Designing a minibinder for a MerR family transcriptional regulator

The target, a MerR family DNA-binding regulator from Actinomycetes: MRIGDAAVEVGVATHVLRHWEDVGVLVPPREPGGQRSYSDEHVARARLIFLCQRAGLSLDQIKQLIVADTADRAARLREHRAAIAGRIDELRRADAFLEHTLTCAHPVVTQCPECSGFASGRDLTAAARPFR

The starting binder, 87 residues long: NHGGRPTLDDLDEAVDEGVRVIVLYEEEGMEPEEFARELQEKIDNLEDLINRYEAQLEEEGEEESYDFKDNKDFLREFRRILEAARQ

Co-folded model of the target and the binder:
């Protein structure tokens, strides 16, 4: 399929596929006359690359995963999962803070002990209000 | 280009130059005015190559290849991106 059709199937802008080719992450074969040809397998690989980027991996990290042996790949994946877990914790803390501020009656945030506790890095899940 | 006729490889390179400017903006955060100037330059070059290549096809009575249609689609995409950045 043409690059434009492949970009639609993957869910990226067409310049993203050109960039991935330029950096060597996904290189489509050329037909006679130089036309790029994306197969269903290339689209599947492109979807995996897109998922890795949404997970916060750089293109360099994705290239390293592609060429890694099984043990090295597992080690790199564990490192990335740990980083994602840290990001989840940060987002949970931010969400708990925002939830509290919706119900906070204090006129100044710095006068609220719970708001100040969020700033000091206390366990945000303990400060969250019960909700449905 | 002194007397040279554009090739599809010339158009491909002009597209890649535009793509590199867009990626640099998205990943490293160029100043918006610098981005607009750089991308406009790549658009102007690509448009010139497209117009000259179209004239060649018309002179020779040849049909547009899918490669050439893709290059024209990139010109439209670059213009949309530039317009959005100027808003």
């Amino acid at each position: 399929m043409r690059i434009g059709d492949a970009a639609v199937e993957v869910g990226v802008a067409t310049h993203v596929l050109r960039h991935w080719e330029d950096v060597g992450v996904l290189v489509p074969p050329r037909e006679p006359g130089g036309q790029r040809s994306y197969s269903d397998e290339h689209v599947a690989r492109a979807r995996l690359i897109f998922l890795c980027q949404r997970a916060g991996l750089s293109l360099d990290q994705i290239k390293q995963l592609i060429v890694a042996d099984t043990a090295d790949r597992a080690a790199r994946l564990r490192e990335h999962r740990a980083a994602i877990a840290g990001r989840i914790d940060e987002l949970r803390r931010a969400d708990a803070f925002l939830e509290h501020t919706l119900t906070c009656a204090h006129p100044v945030v710095t006068q609220c002990p719970e708001c100040s506790g969020f700033a000091s890095g206390r366990d945000l899940t303990a400060a969250a209000r019960p909700f449905r | 280009n002194h007397g040279g006729r554009p090739t599809l490889d010339d158009l491909d390179e002009a597209v890649d130059e535009g793509v590199r400017v867009i990626v640099l903006y998205e990943e490293e955060g160029m100043e918006p005015e610098e981005f607009a100037r750089e991308l406009q330059e790549k658009i102007d070059n690509l448009e010139d190559l497209i117009n000259r290549y179209e004239a060649q096809l018309e002179e020779e009575g040849e049909e547009e290849s899918y490669d050439f249609k893709d290059n024209k689609d990139f010109l439209r995409e670059f213009r949309r991106i530039l317009e959005a950045a100027r808003q």

The site includes the target's helical residues Ile3, Thr14, His15, Arg18, His19 and Asp22, and its loop residues Arg2, Arg30, Gln35 and Arg36. The binder meets this arginine-rich surface with helices 1 and 3. All structures and effects on binding here are computed, not measured. Each mutant is made from and compared with the baseline, the best design so far.

Imagine a binder that differs from the start only by E77L. How would its affinity compare? It is predicted to be far lower. The binder's Glu77, on helix 3, hydrogen-bonds to target His15. Leucine's side chain cannot do so, which may explain the loss, though the mutant has no reliable bound structure to inspect.

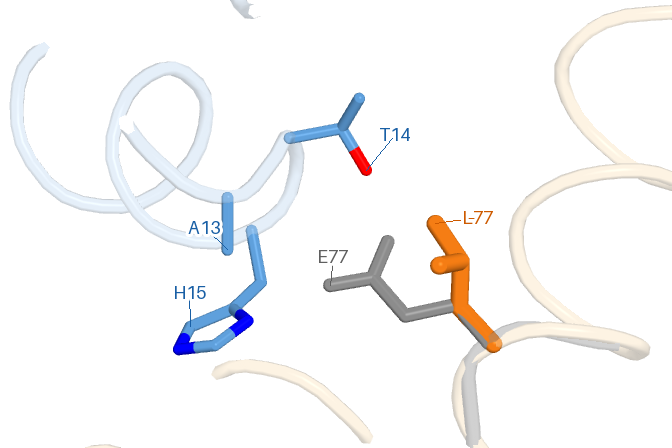
E77L is overlaid on the earlier pose, with the old side chain gray, the new one orange, and target Ala13, Thr14 and His15 blue. Here and below, any dashes link polar atoms that lie close in one sampled model; the text follows the consensus of the predictions, so the two can differ.

Does D67N improve binding? No, predicted binding is worse. On binder helix 3, Asp67 rests against target Gln35 and hydrogen-bonds to its backbone. The mutant's placement is uncertain, but asparagine keeps the shape while removing the charge, which suggests that an acid is useful beside this basic loop.

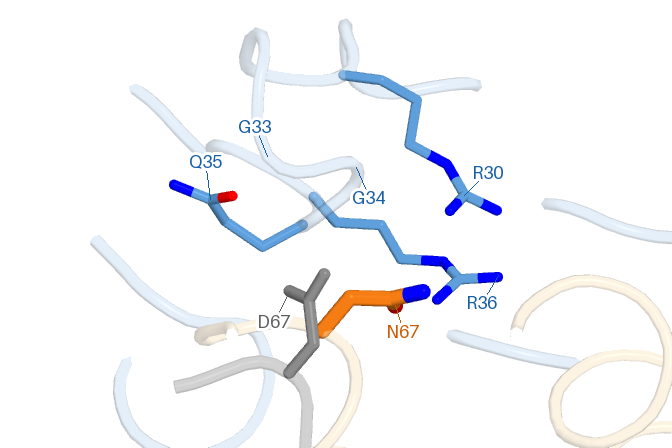
D67N is shown with target Arg30, Gln35 and Arg36.

True or false: E77R changes binding very little. False; modelled binding deteriorates sharply, and no dependable complex emerges. Arginine replaces the binder's acidic partner for target His15 with a long, positive side chain. Alongside the leucine result, this suggests that polarity alone cannot stand in for the carboxylate.

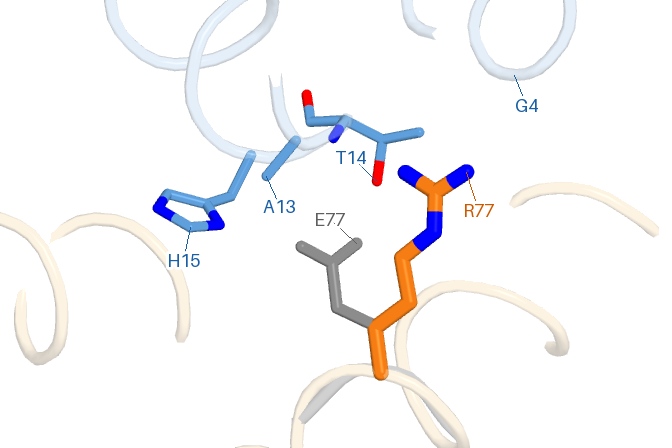
E77R is overlaid on the earlier pose beside target Ala13, Thr14 and His15.

How does V23Y compare with the baseline in affinity? It is predicted to fall short. Val23, on binder helix 1, sits against target His19. Tyrosine may be too bulky for that spot, although its own contacts cannot be assigned reliably.

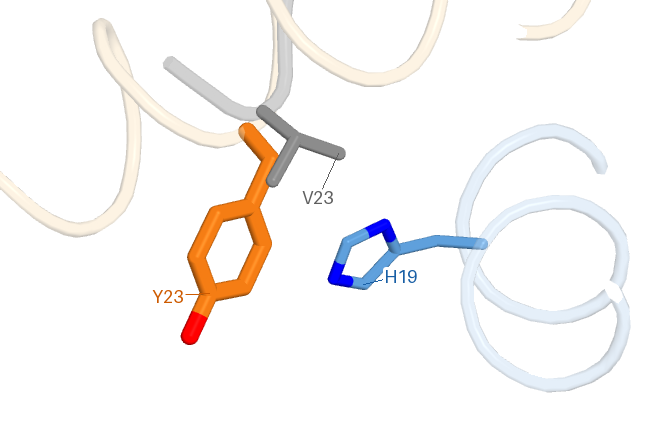
V23Y is shown with target His19.

How would you describe the impact of Y66W with E77V? Strongly negative, by prediction, with no clear binding arrangement. On binder helix 3, Tyr66 lies against target Arg2 and Gln35, and tryptophan enlarges that ring. Valine removes the side-chain hydrogen bond to target His15. The earlier Glu77 mutants suggest that this could suffice, so tryptophan's effect remains unknown.

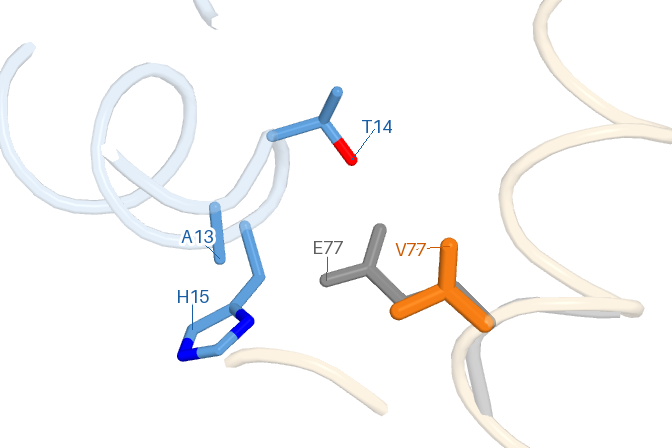
E77V is overlaid on the earlier pose beside target Ala13, Thr14 and His15.

Suppose the binder carries I22F and E26D. Where would its affinity stand? Far below the baseline's, as computed. Both helix 1 residues meet target His15, Ile22 by packing and Glu26 by a hydrogen bond. Phenylalanine might crowd the histidine and the shorter aspartate might not reach it, but the mutant's structure is too uncertain to say.

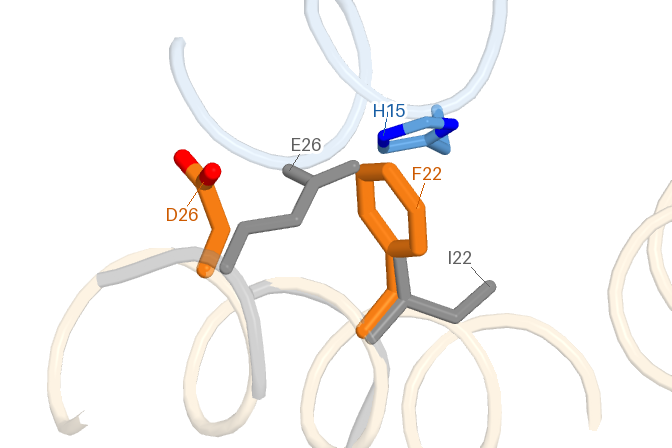
I22F and E26D are overlaid on the earlier pose beside target His15.

Do D16N and Y66N together improve binding? Yes, predicted binding improves, and this mutant becomes the baseline. On binder helix 1, Asp16's salt bridge to target Arg18 becomes a hydrogen bond from Asn16, whose neutral amide can still accept one from arginine. On helix 3, Asn66 keeps tyrosine's contact with target Arg2 but loses the one with Gln35. These contacts do not explain the gain, and neither mutation can be credited alone.

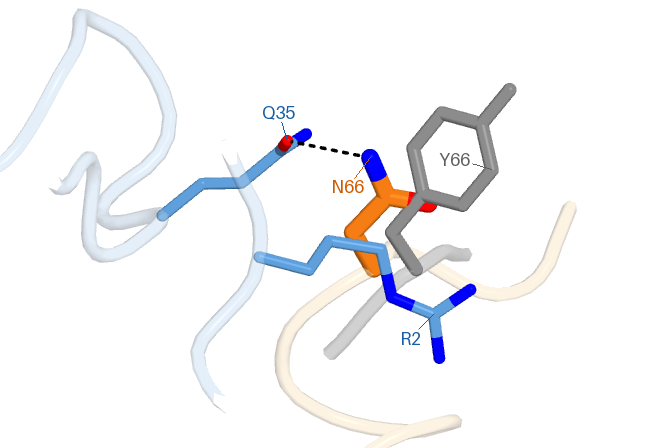
Y66N is shown with target Arg2 and Gln35.

True or false: E26D with S65D leaves binding much the same. False; it is predicted to weaken. The binder's Glu26 hydrogen-bonds to target His15, whereas Asp26 only grazes it. Binder loop position 65 has no lasting target contact as either serine or aspartate. A new salt bridge from binder Asp67 to target Arg36 does not make up the difference. Lost reach at position 26 is a plausible cause, though S65D may contribute.

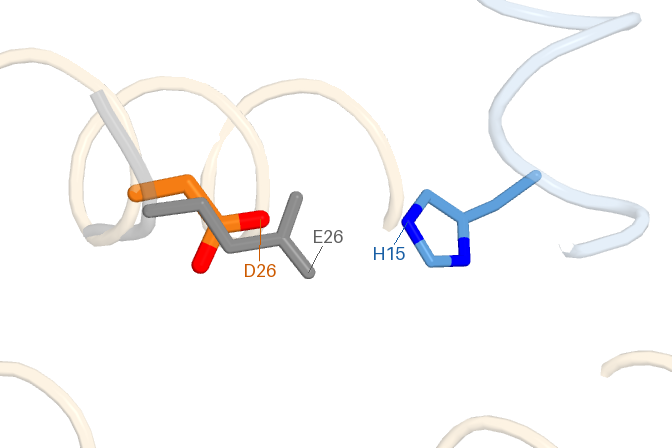
E26D is shown with target His15.

How does V23K measure up to the baseline? Its expected affinity falls far short, and its position on the target is unresolved. Lysine puts a long, charged side chain where the binder's valine meets target His19. Together with the tyrosine result, this points to a preference for a compact, nonpolar residue.

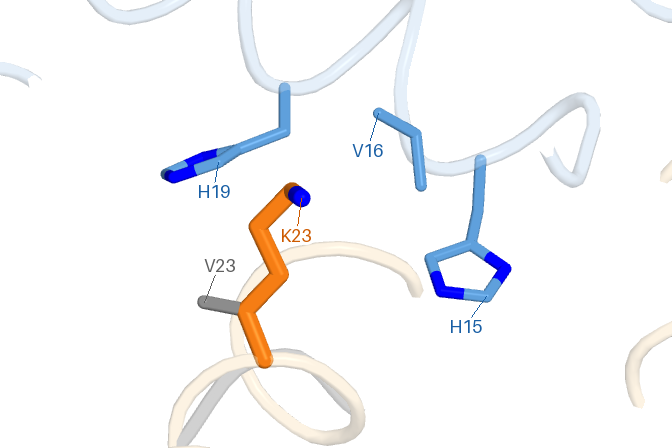
V23K is overlaid on the earlier pose beside target His15, Val16 and His19.

What is the impact of R20L with I81Y? The predicted effect is strongly negative, with no trustworthy bound structure. Leucine cannot keep the salt bridge from Arg20, on binder helix 1, to target Asp22. Tyrosine adds bulk on helix 3, where Ile81 just brushes target His15. Either change could be responsible.

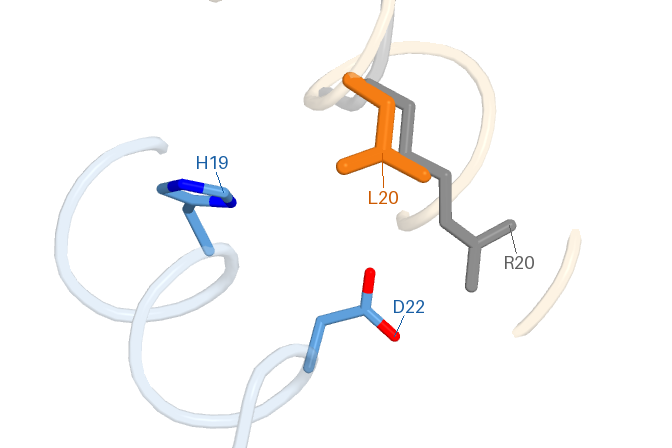
R20L is overlaid on the earlier pose beside target His19 and Asp22.

Picture the baseline with N16W and D70M. How would its affinity compare? It is computed to be much lower. Tryptophan replaces the binder's small hydrogen-bonding partner for target Arg18. On helix 3, Asp70 forms a salt bridge with target Arg2 and touches Ile3, and methionine could preserve only the packing. Crowding and lost charge pairing are both plausible, but the new contacts are uncertain.

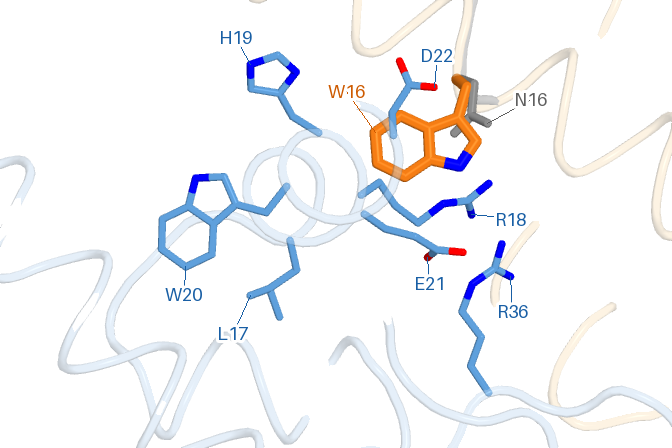
N16W is overlaid on the earlier pose beside target Arg18, His19, Asp22 and Arg36.

Does V19A with R20T improve binding? No, modelled binding is far worse, and the mutant cannot be placed with confidence. Val19, on binder helix 1, nestles against target His15 and His19, and alanine offers them less surface. Threonine gives up the salt bridge to target Asp22. Both losses may matter, but they cannot be separated here.

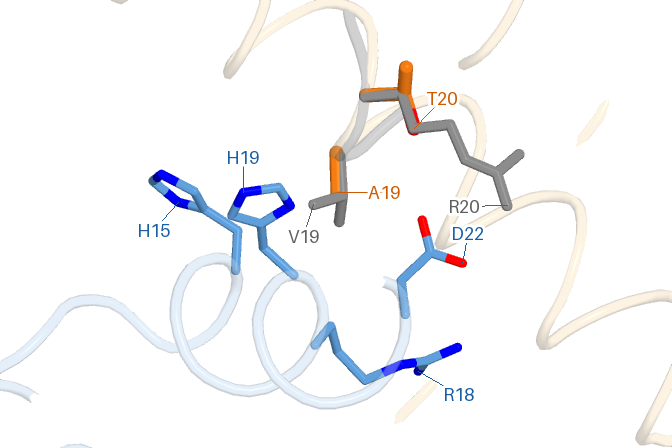
V19A and R20T are overlaid on the earlier pose beside target His15, Arg18, His19 and Asp22.

True or false: V19L with I81L makes little difference. False; predicted binding deteriorates greatly, leaving no reliable complex. The binder's Val19 contacts target His15 and His19, while Ile81 only skims His15. Both positions stay hydrophobic, so shape is the likely issue. The closer contact makes position 19 the stronger suspect, but neither mutation is tested alone.

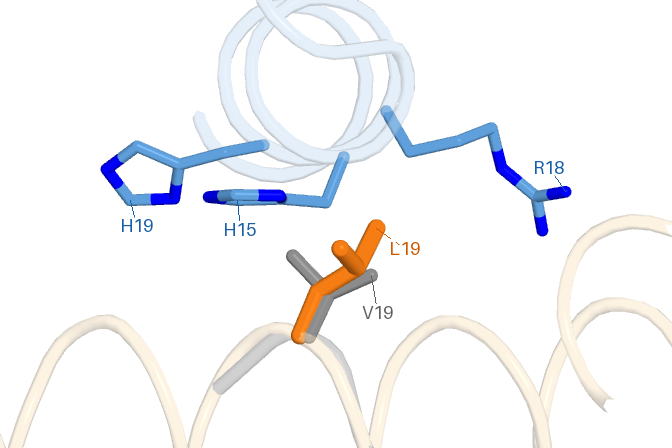
V19L is overlaid on the earlier pose beside target His15, Arg18 and His19.

How does E77I compare with the baseline? It falls far short in predicted affinity, with no settled placement. In this baseline the binder's Glu77 makes only glancing contact with target Thr14, which hardly explains so large a loss. Every replacement tried here removes a negative charge, so attraction to the basic site may be part of its role.

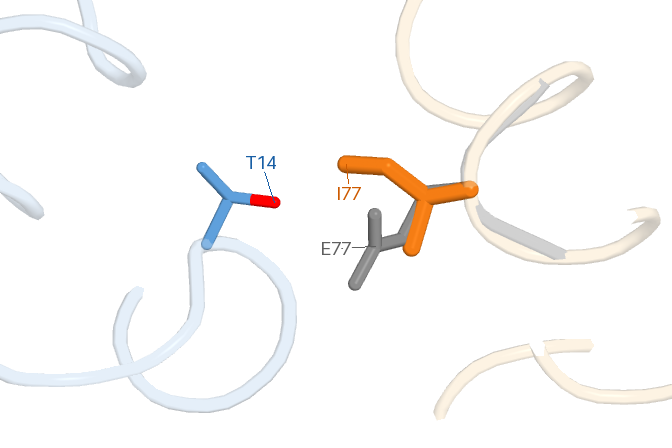
E77I is overlaid on the earlier pose beside target Thr14.

How would you describe the effect of D67Q? Strongly negative, as modelled. The binder's Asp67 leans on target Gln35 in this baseline, and glutamine's contacts cannot be established. Both amides tried here lose ground, which again suggests a role for charge, and glutamine's extra length may add a poor fit.

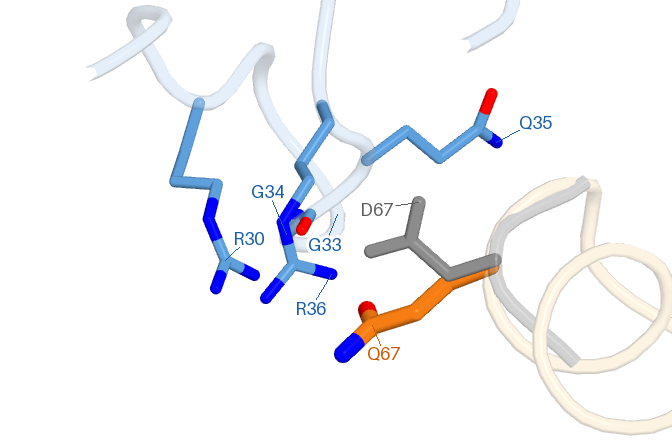
D67Q is overlaid on the earlier pose beside target Arg30, Gln35 and Arg36.

Imagine the baseline changed only by F74L. How would its affinity compare? It is predicted to be higher, and this mutant becomes the baseline. On binder helix 3, Phe74 packs against target Ile3, Thr14, His15 and Arg18, and leucine keeps all but Ile3. Nearby, binder Asn71 gains a hydrogen bond to target Arg18, while binder Glu77 now rests on target Thr14 and hydrogen-bonds to its backbone. The smaller side chain may let these polar neighbours settle closer.

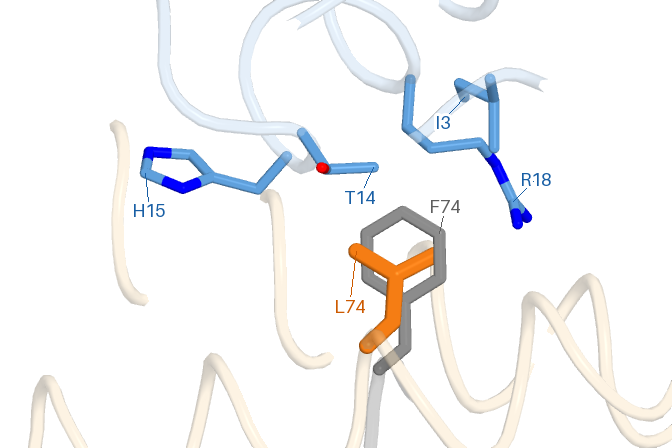
F74L is shown with target Ile3, Thr14, His15 and Arg18.

Do K69L and A85V improve binding? No, they are predicted to be roughly neutral, and neither is kept. On binder helix 3, position 69 only grazes target Arg2 as lysine or leucine, and position 85 has no persistent target contact either way. Both probably lie too far from the heart of the interface for these changes to matter.

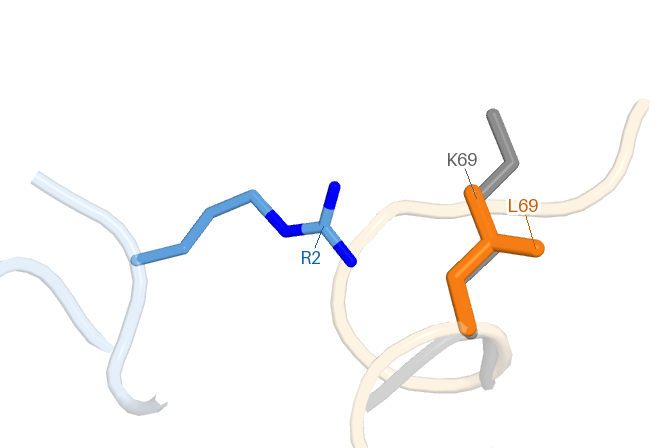
K69L is shown with target Arg2.

The best design carries D16N, Y66N and F74L. Its interface is modelled with confidence, and it is predicted to bind far better than the start.

Its sequence is: NHGGRPTLDDLDEAVNEGVRVIVLYEEEGMEPEEFARELQEKIDNLEDLINRYEAQLEEEGEEESNDFKDNKDLLREFRRILEAARQ

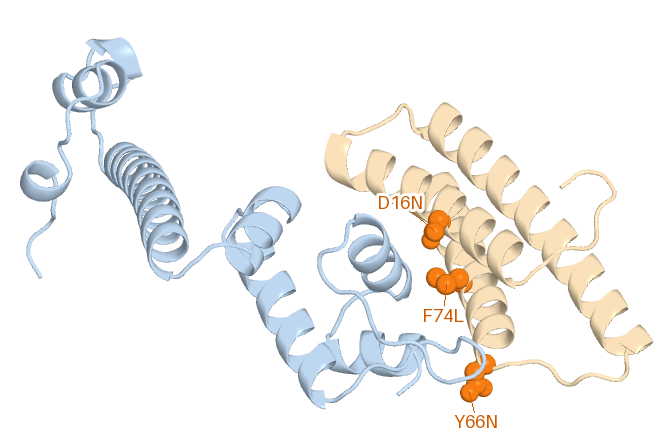
The final complex shows the target in pale blue and the binder in pale orange, with side chains that differ from the start as orange spheres.

The predictions favor a binder that meets this target's arginines with acidic and amide side chains. In the best design, binder Asp12 forms salt bridges with target Arg18, Arg30 and Arg36, and binder Asp70 and Asp73 pair with target Arg2, though Asp12 and Asp73 are never varied. The binder's Asn16 and Asn71 hydrogen-bond to target Arg18, and its Asn66 lies against target Arg2 and Gln35. The clearest preferences for acids are at binder Asp67, by the backbone of target Gln35 and Arg36, and binder Glu77, by target Thr14 and His15.

Around target His15 and His19, the predictions favor modest aliphatic side chains: binder Val19, Ile22, Val23 and Leu74. They also favor keeping binder Glu26 to reach target His15, and binder Arg20 to pair with target Asp22. The evidence for binder positions 16, 19, 20, 22, 26, 66 and 70 comes only from paired mutations and is less certain. The changes most clearly to avoid are neutral amides at 67, hydrophobic or positive residues at 77, and bulky or positive ones at 23.